The starting design is an antibody Fv against the Roadblock/LC7 domain-containing protein of Trichomonas vaginalis.

Target: MSDIDAVLKNFGAQPGVIGSMVLKLNGQTVKSTFSDQETLKYAGLITEFVRKAKSSLENTLVSSPLNVIRIRSHKNEIIITPDNDYLLVVVQDASASP

Starting design: VH: EVQLQQSGPELVRPGASMKISCKASGYTFTGYRMNWVKQSHGKNLEWIGLIHGDGYGISYNQKFKGKATLTVDKSSSTAYMELLSLTSEDSAVYYCAREDTSITGPDRIDYWGQGTTLTVSS VL: QAVVTQESALTTSPGETVTLTCRSSTGAVADRYWANWVQEKPDHLFTGLIGGDTIRIPGVPARFSGSLIGDKAALTITGAQTEDEAIYFCALVYKKLAVFGGGTKLTVL

The predicted pose of the binder on its target:
């Protein structure tokens, strides 16, 4: 779809964005700027991580919708945004985050 | 395996423009970046810029903005660099070089083209 | 902007361990850059060796290793061989910008 292409184009234009992908909640890849090997490796891991995060929040007394997950490592940050049946995953340089 | 095949050597006049191609094979073009590098005097390397194979990510060395224009043709897995308003200072060997990016972060410049020699003569 | 500095030349002998370094004028490599190492052999033959500071490119001999030492990136050749005589370039990558060093000519006698 052109809408998904437009989302990836918008992120690709931003400084510090290394790459992005759109996944379905079942682990299927819709589109990715990464190699097939990297995409396949992480699509399943990211979707399983999101599933666990939602389950953990559901089991607390202070619950709210999961809007975003940020995973910061030494030089990189992975930002995961659930949107209905899809996950938007953006990988960026860690120093680009406020 | 992965191969980057560049267009052949060029002899051009000052003031002309010219386009160098870099045809990629052996991998999924749209999942990688392509860098362009200038080698002057047989040693010094200058980074010109990069373009993502999907056409959506582009970055230039400030020194080469207005001199170089990077494009891709996804259907032929080919990256292009156009050099404008050529002078003798543009005489050099130009390389394309693939960059593999990782979801966990590290960028890796792995495969290089054979180089394209450009000579600008008066 | 950033100036990337490498030794201009180094000499070693077959079987010796040699370390090449790469420094940025704008800060420690570990804090913001991904270091890349590239080998140039005669007739403009460029081969990627190390990317992401430490990751060996597939097919590169195990004697090549990348590391961070203090504020620098380092390429170490453990047990240098005569065919390792070449020019070695460091490239530091930050926010889709790259800067190459001046290259180190390694002589193996």
């Amino acid at each position: 779809m052109s809408d998904i292409d437009a989302v990836l184009k918008n992120f690709g234009a931003q400084p510090g964005v290394i790459g992005s992908m759109v996944l379905k909640l079942n682990g299927q890849t819709v589109k990715s700027t990464f190699s097939d090997q990297e995409t396949l490796k992480y699509a399943g891991l990211i979707t399983e991580f999101v599933r666990k995060a939602k389950s953990s929040l559901e089991n607390t007394l202070v619950s709210s919708p999961l809007n975003v997950i940020r995973i910061r490592s030494h030089k990189n940050e992975i930002i995961i945004t659930p949107d209905n049946d899809y996950l938007l995953v953006v990988v960026q340089d860690a120093s680009a985050s406020p | 395996e992965v191969q980057l095949q560049q267009s052949g050597p060029e002899l051009v006049r000052p003031g002309a423009s010219m386009k160098i191609s870099c045809k990629a094979s052996g991998y999924t073009f749209t999942g990688y970046r392509m860098n362009w590098v200038k080698q002057s005097h047989g040693k010094n390397l200058e980074w010109i810029g990069l373009i993502h194979g999907d056409g959506y990510g582009i970055s230039y060395n400030q020194k080469f903005k207005g001199k170089a224009t990077l494009t891709v043709d996804k259907s032929s897995s080919t990256a292009y660099m156009e050099l404008l308003s050529l002078t003798s200072e543009d005489s050099a060997v130009y390389y394309c070089a693939r960059e593999d990016t990782s979801i966990t972060g590290p960028d890796r410049i792995d495969y290089w083209g054979q180089g394209t020699t450009l000579t600008v003569s008066s | 902007q950033a100036v990337v500095t490498q030794e201009s030349a180094l000499t070693t002998s077959p079987g010796e361990t040699v370390t090449l370094t790469c420094r940025s004028s704008t800060g420690a490599v570990a804090d913001r850059y991904w270091a890349n190492w590239v080998q140039e052999k005669p007739d403009h033959l460029f081969t990627g060796l190390i990317g992401g500071d430490t990751i060996r490119i597939p097919g590169v001999p195990a004697r090549f290793s990348g590391s961070l030492i203090g504020d620098k990136a380092a390429l170490t050749i453990t047990g240098a061989q005569t065919e390792d005589e070449a020019i070695y370039f460091c490239a530091l990558v930050y926010k889709k910008l790259a800067v190459f060093g001046g290259g180190t000519k390694l002589t193996v006698l």

Structures and binding effects here are a model's predictions, not measurements. Numbering is sequential along each chain; residues without a VH or VL label belong to the target.

CDR-H3 sets VH Ile103 against Met21, Phe34, Glu38, Tyr42 and Val91. CDR-H1 lies along Ser35 and Asp36, CDR-H2 reaches Thr33 and Lys9, and VL meets Gly12, Lys75, Asp93 and Ser95. This design is the current lead until another outperforms it.

## Design 1

Problem: True or false: VH Y32Q + VH Y56Q + VH P106A + VL K96L weakens predicted binding relative to the current lead.

Solution: True, greatly. In the lead, VH Tyr32 packs on Ser35, VH Tyr56 rests on Lys9, and VL Lys96 hydrogen-bonds to Gly12's backbone; VH Pro106 has no lasting contact. Losing the rings and the amine may all matter, but the variant cannot be placed reliably.

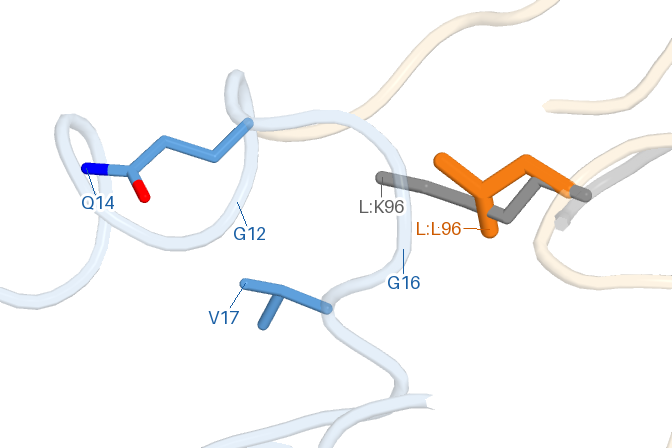
VL K96L near Gly12 and Gln14, with the old side chain gray, the new orange and the target blue. In every panel, a dashed line is a polar contact in that particular model; the text goes by what most predictions agree on, which may be fewer bonds.

## Design 2

Problem: Is the VH Y56L variant predicted to bind worse?

Solution: Yes, far worse. No dependable pose emerges. Leucine remains hydrophobic, so the helix around Lys9 seems to need more, perhaps tyrosine's long, flat ring or its hydroxyl.

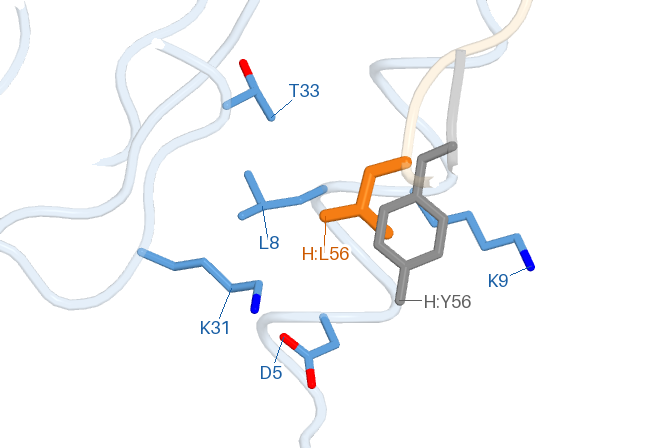
VH Y56L near Leu8 and Lys9.

## Design 3

Problem: Is predicted binding preserved, improved or reduced following VH G31D + VH T101I + VH I103V + VL A30G?

Solution: Reduced. Originally, VH Gly31 hydrogen-bonds to Ser35 backbone to backbone, VH Thr101 packs on Ile18, and VL Ala30 grazes His74 and Lys75. Valine might underfill the hydrophobic site of VH Ile103, but the pose is uncertain and no edit is isolated.

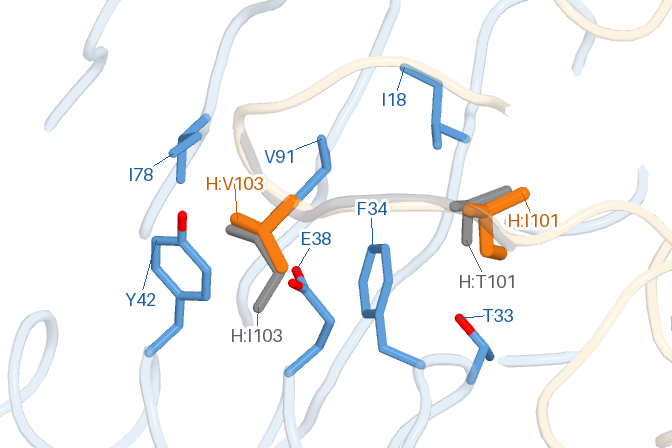
VH I103V + VH T101I near Ile18, Phe34 and Tyr42.

## Design 4

Problem: Imagine the current lead with only VH G31Y. How would its predicted affinity compare?

Solution: Much lower. Glycine lets the loop's backbone approach that of Ser35. Adding a side chain plausibly crowds this approach or strains the loop, though no clear pose confirms it.

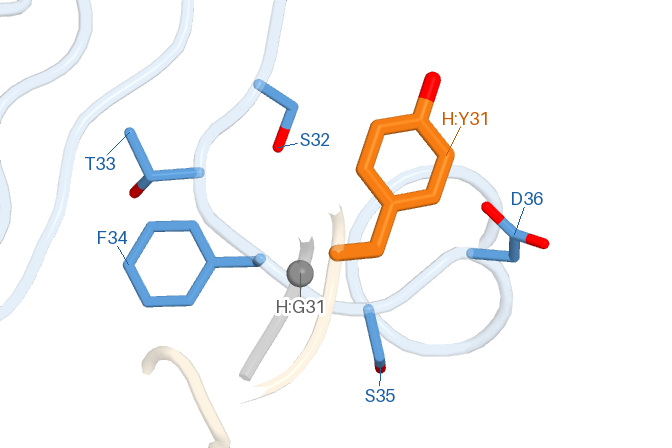
VH G31Y near Ser35 and Asp36.

## Design 5

Problem: Would VH T28K + VH R33V + VH G105T + VL K96L make a stronger or weaker predicted binder?

Solution: Far weaker, it seems. Each replaced residue makes a hydrogen bond: VH Thr28 to Asp36, VH Arg33 to Ile18's backbone, VH Gly105 to Asn76, and VL Lys96 to Gly12's backbone. Valine and leucine side chains cannot donate such bonds, a possible cause; the new arrangement is unresolved.

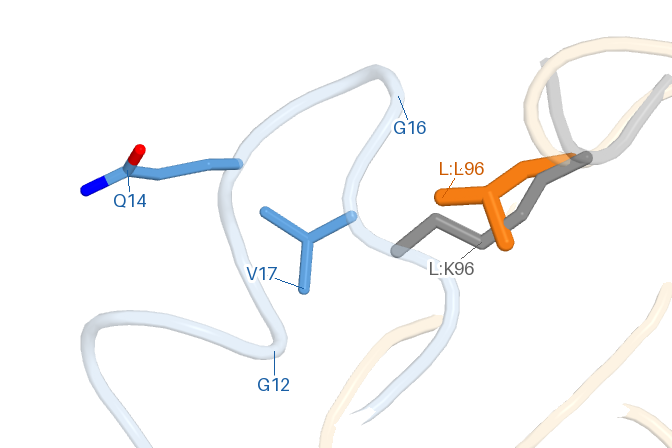
VL K96L near Gly12 and Val17.

## Design 6

Problem: How does VH R33K + VH Y56V + VL A30M affect predicted affinity?

Solution: It decreases sharply, without a trustworthy pose. Lysine keeps the charge of VH Arg33 but may miss Ile18's backbone, valine removes the ring against Lys9, and methionine adds bulk near His74. Their effects cannot be separated.

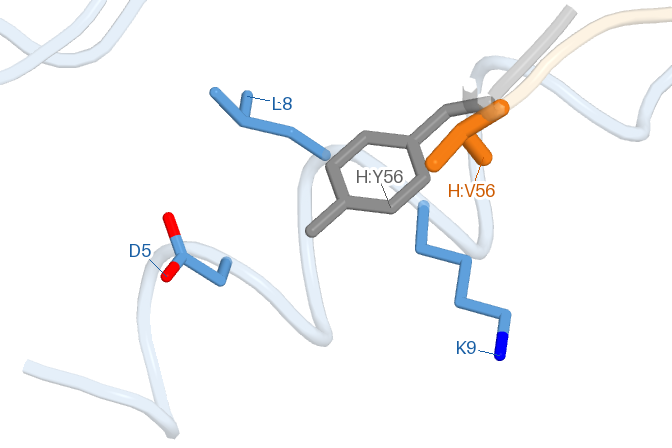
VH Y56V near Leu8 and Lys9.

## Design 7

Problem: True or false: with VH Y56H, predicted binding falls below the current lead's.

Solution: True, far below. The model cannot settle on a pose. Histidine is aromatic but smaller and more polar than tyrosine, suggesting that not just any ring suits Lys9.

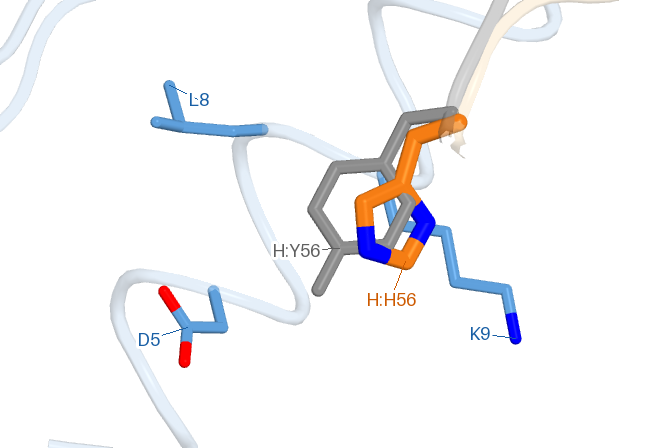
VH Y56H near Asp5 and Lys9.

## Design 8

Problem: Is the VH T30V + VH Y32L + VH Y56R + VH G57I variant expected to bind worse?

Solution: Yes, much worse. VH Thr30 and VH Gly57 only brush Thr33 and Gly12, respectively, whereas the tyrosines pack on Ser35 and Lys9. Losing those rings may be the cause, though the new contacts are unknown.

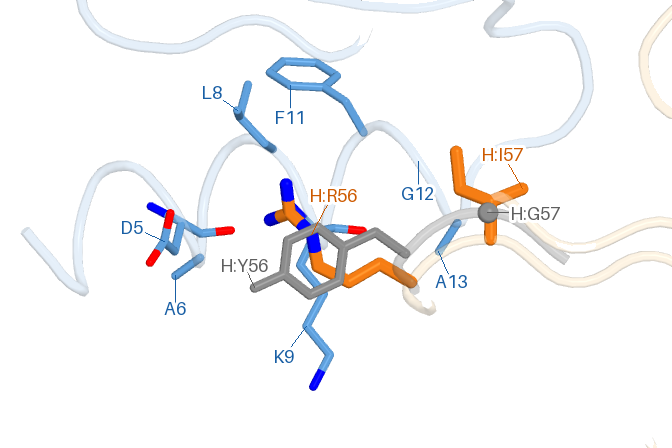
VH Y56R + VH G57I near Lys9 and Gly12.

## Design 9

Problem: Does VH I109L preserve, improve or reduce predicted binding?

Solution: It improves it, and this becomes the current lead. Neither side chain touches the target consistently, so direct contacts do not explain the gain. VL Trp34 acquires a hydrogen bond to Asp93, possibly through an indirect shift in the loops.

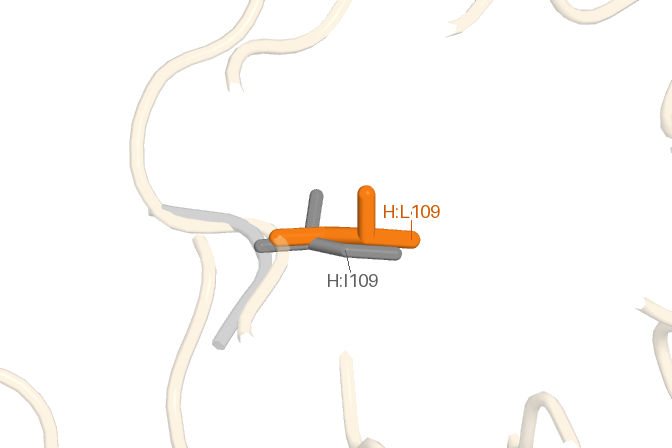
VH I109L, with no target residue close enough to draw.

## Design 10

Problem: Suppose the current lead also carries VH Y32Q + VH Y56R + VL D53F. How would its predicted affinity compare?

Solution: Much lower, with no reliable placement. The rings against Ser35 and Lys9 are gone, and uncharged phenylalanine cannot reproduce the salt bridge from VL Asp53 to Lys75. Any of these losses could contribute.

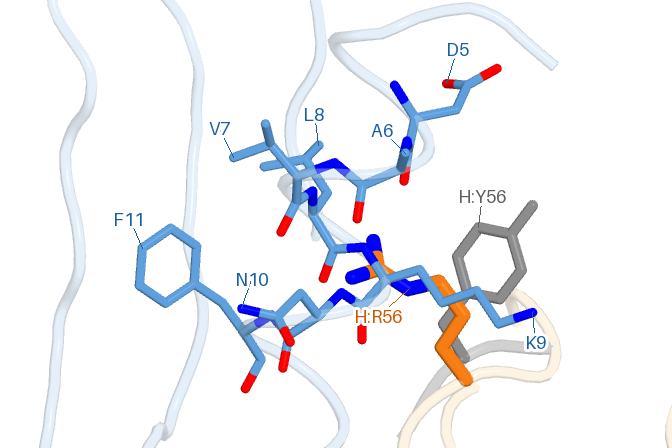
VH Y56R near Asp5 and Lys9.

## Design 11

Problem: Is VH Y32T + VH T101S + VH I103S a stronger or weaker candidate in the model?

Solution: Far weaker. Every edit shrinks a side chain, near Ser35, Ile18 and Phe34 respectively. Small, polar serine probably covers Met21, Phe34 and Val91 poorly, but the pose is too uncertain to tell.

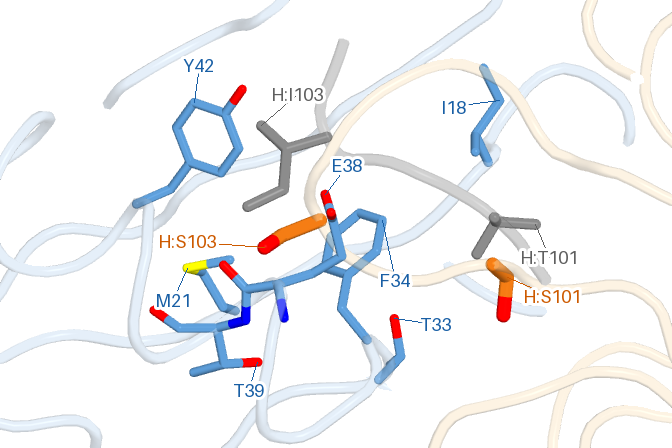
VH I103S + VH T101S near Ile18, Met21 and Phe34.

## Design 12

Problem: What does VH G31R + VH Y32F + VH I103P + VL A30E do to predicted affinity?

Solution: It falls steeply, and no convincing pose remains. Proline lacks the backbone NH with which VH Ile103 probably bonds to Glu38. The other edits could disturb the approach to Ser35 and the backbone hydrogen bond VL Ala30 now makes to His74.

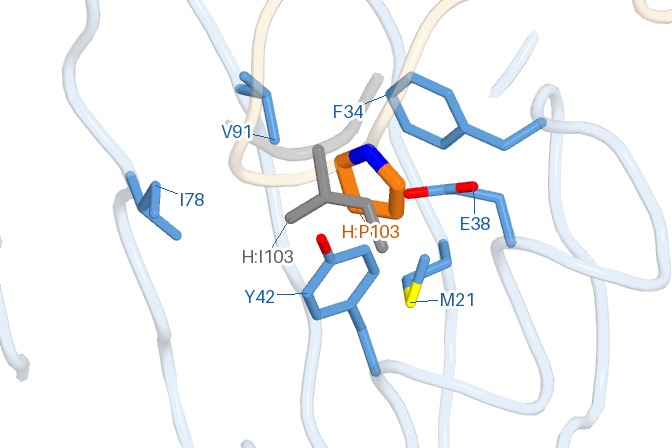
VH I103P near Phe34 and Glu38.

## Design 13

Problem: True or false: VH Y32R + VH Y56G + VH I103L is predicted to bind less well than the current lead.

Solution: True, by a wide margin. Leucine branches differently from isoleucine and may fit the Phe34 patch less well. With the tyrosines against Ser35 and Lys9 also removed and the pose undetermined, it cannot be singled out.

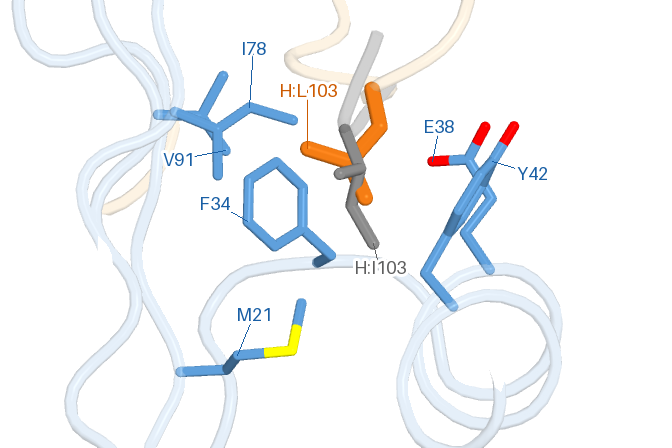
VH I103L near Met21, Phe34 and Val91.

## Design 14

Problem: Will VH T30R + VH Y56F + VL Y33A + VL K96G bind worse in the model?

Solution: Yes, far worse, with no credible pose. Phenylalanine keeps the ring by Lys9, but this does not isolate the hydroxyl's role. VL Tyr33 bonds through its backbone to Lys75, VL Lys96 bonds to Gly12 and Gln14 and packs on Pro15, and VH Thr30 skims Thr33; all change too.

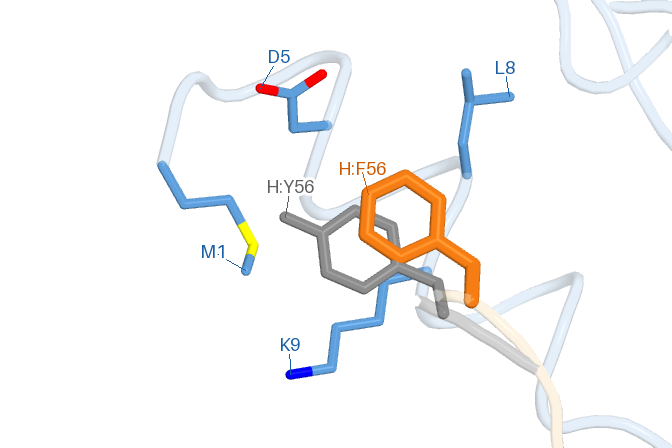
VH Y56F near Leu8 and Lys9.

## Design 15

Problem: Is predicted binding preserved, improved or reduced following VH T30K + VH D54L + VH T104E + VL K95T?

Solution: Improved, and all these edits carry forward. VH Lys30 forms a salt bridge with Asp36, and VH Leu54 packs on Thr33, where their predecessors only grazed Thr33. VH Glu104 keeps its packing on Tyr42 and adds a hydrogen bond to it, losing the backbone bond to Asn76. VL Thr95 trades packing on Pro15 for Asp93, still touching Gly16 and bonding to Asp93.

Elsewhere, VH Tyr56 gains Leu8 and Lys31, and VL Ala30 bonds to Lys75, while VH Thr28 and VH Arg33 lose hydrogen bonds. The new polar pairings and packing apparently outweigh the losses, though no edit earns sole credit.

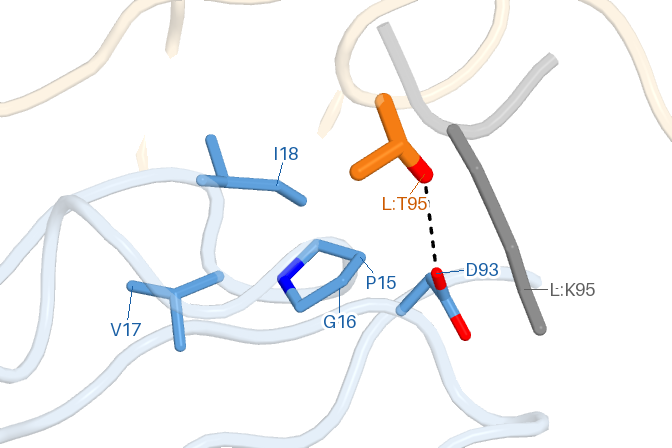
VL K95T near Pro15, Gly16 and Asp93.

## Design 16

Problem: Imagine adding VH T101F + VH S102T + VH D107Q to the current lead. How would its predicted affinity compare?

Solution: Higher, so these edits are kept. VH Phe101 packs on Ile18, Thr33 and Phe34, and VH Thr102 on Glu38, where the smaller residues made only glancing contact. VH Gln107, like the aspartate, has no stable contact. VH Arg33 regains its bond to Ile18, while VH Leu54 loses Thr33 and VH Ile103 loses Ile78. Fuller hydrophobic coverage plausibly helps, but the edits are not tested separately.

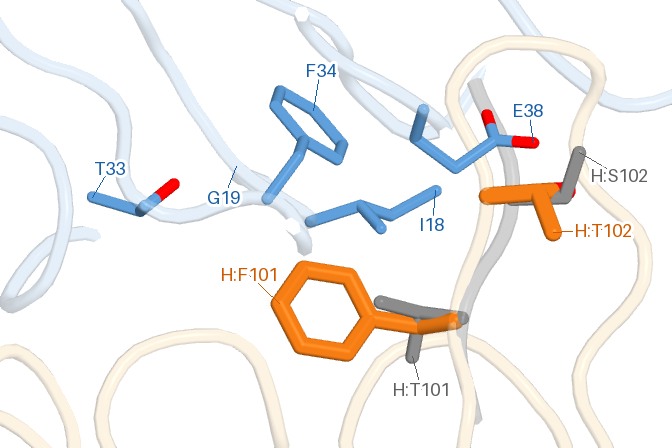
VH T101F + VH S102T near Ile18, Phe34 and Glu38.

## The resulting design

Design 16 is the best overall, combining the edits of designs 9, 15 and 16. It is predicted to bind far better than the starting design, with moderate confidence in its interface.

Final design: VH: EVQLQQSGPELVRPGASMKISCKASGYTFKGYRMNWVKQSHGKNLEWIGLIHGLGYGISYNQKFKGKATLTVDKSSSTAYMELLSLTSEDSAVYYCAREDFTIEGPQRLDYWGQGTTLTVSS VL: QAVVTQESALTTSPGETVTLTCRSSTGAVADRYWANWVQEKPDHLFTGLIGGDTIRIPGVPARFSGSLIGDKAALTITGAQTEDEAIYFCALVYTKLAVFGGGTKLTVL

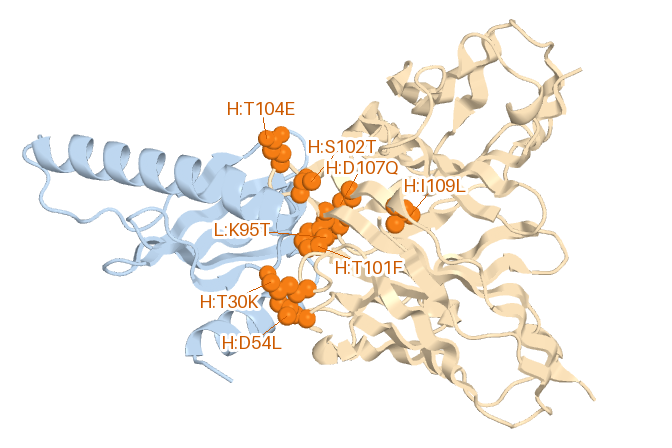
The final complex, with the target pale blue, the binder pale orange and changed side chains as orange spheres.

The predictions favor hydrophobic coverage of the patch formed by Ile18, Met21, Phe34, Tyr42 and Val91, here by VH Phe101 and VH Ile103. Around it, they favor complementary charges: VH Lys30 with Asp36, VH Glu104 with Lys41, VL Asp53 with Lys75, and VL Arg32 with Asp93. VH Arg33 and VL Lys96 supply donors to the target's backbone.

The clearest preferences, supported by single edits, are glycine at VH 31 beside Ser35 and tyrosine at VH 56 against Leu8 and Lys9; the predictions argue against bulk at the first and leucine or histidine at the second. Leucine at VH 109 seems to help indirectly. Replacing VH Tyr32 or VH Ile103 also looks best avoided, though that evidence comes only from combined edits.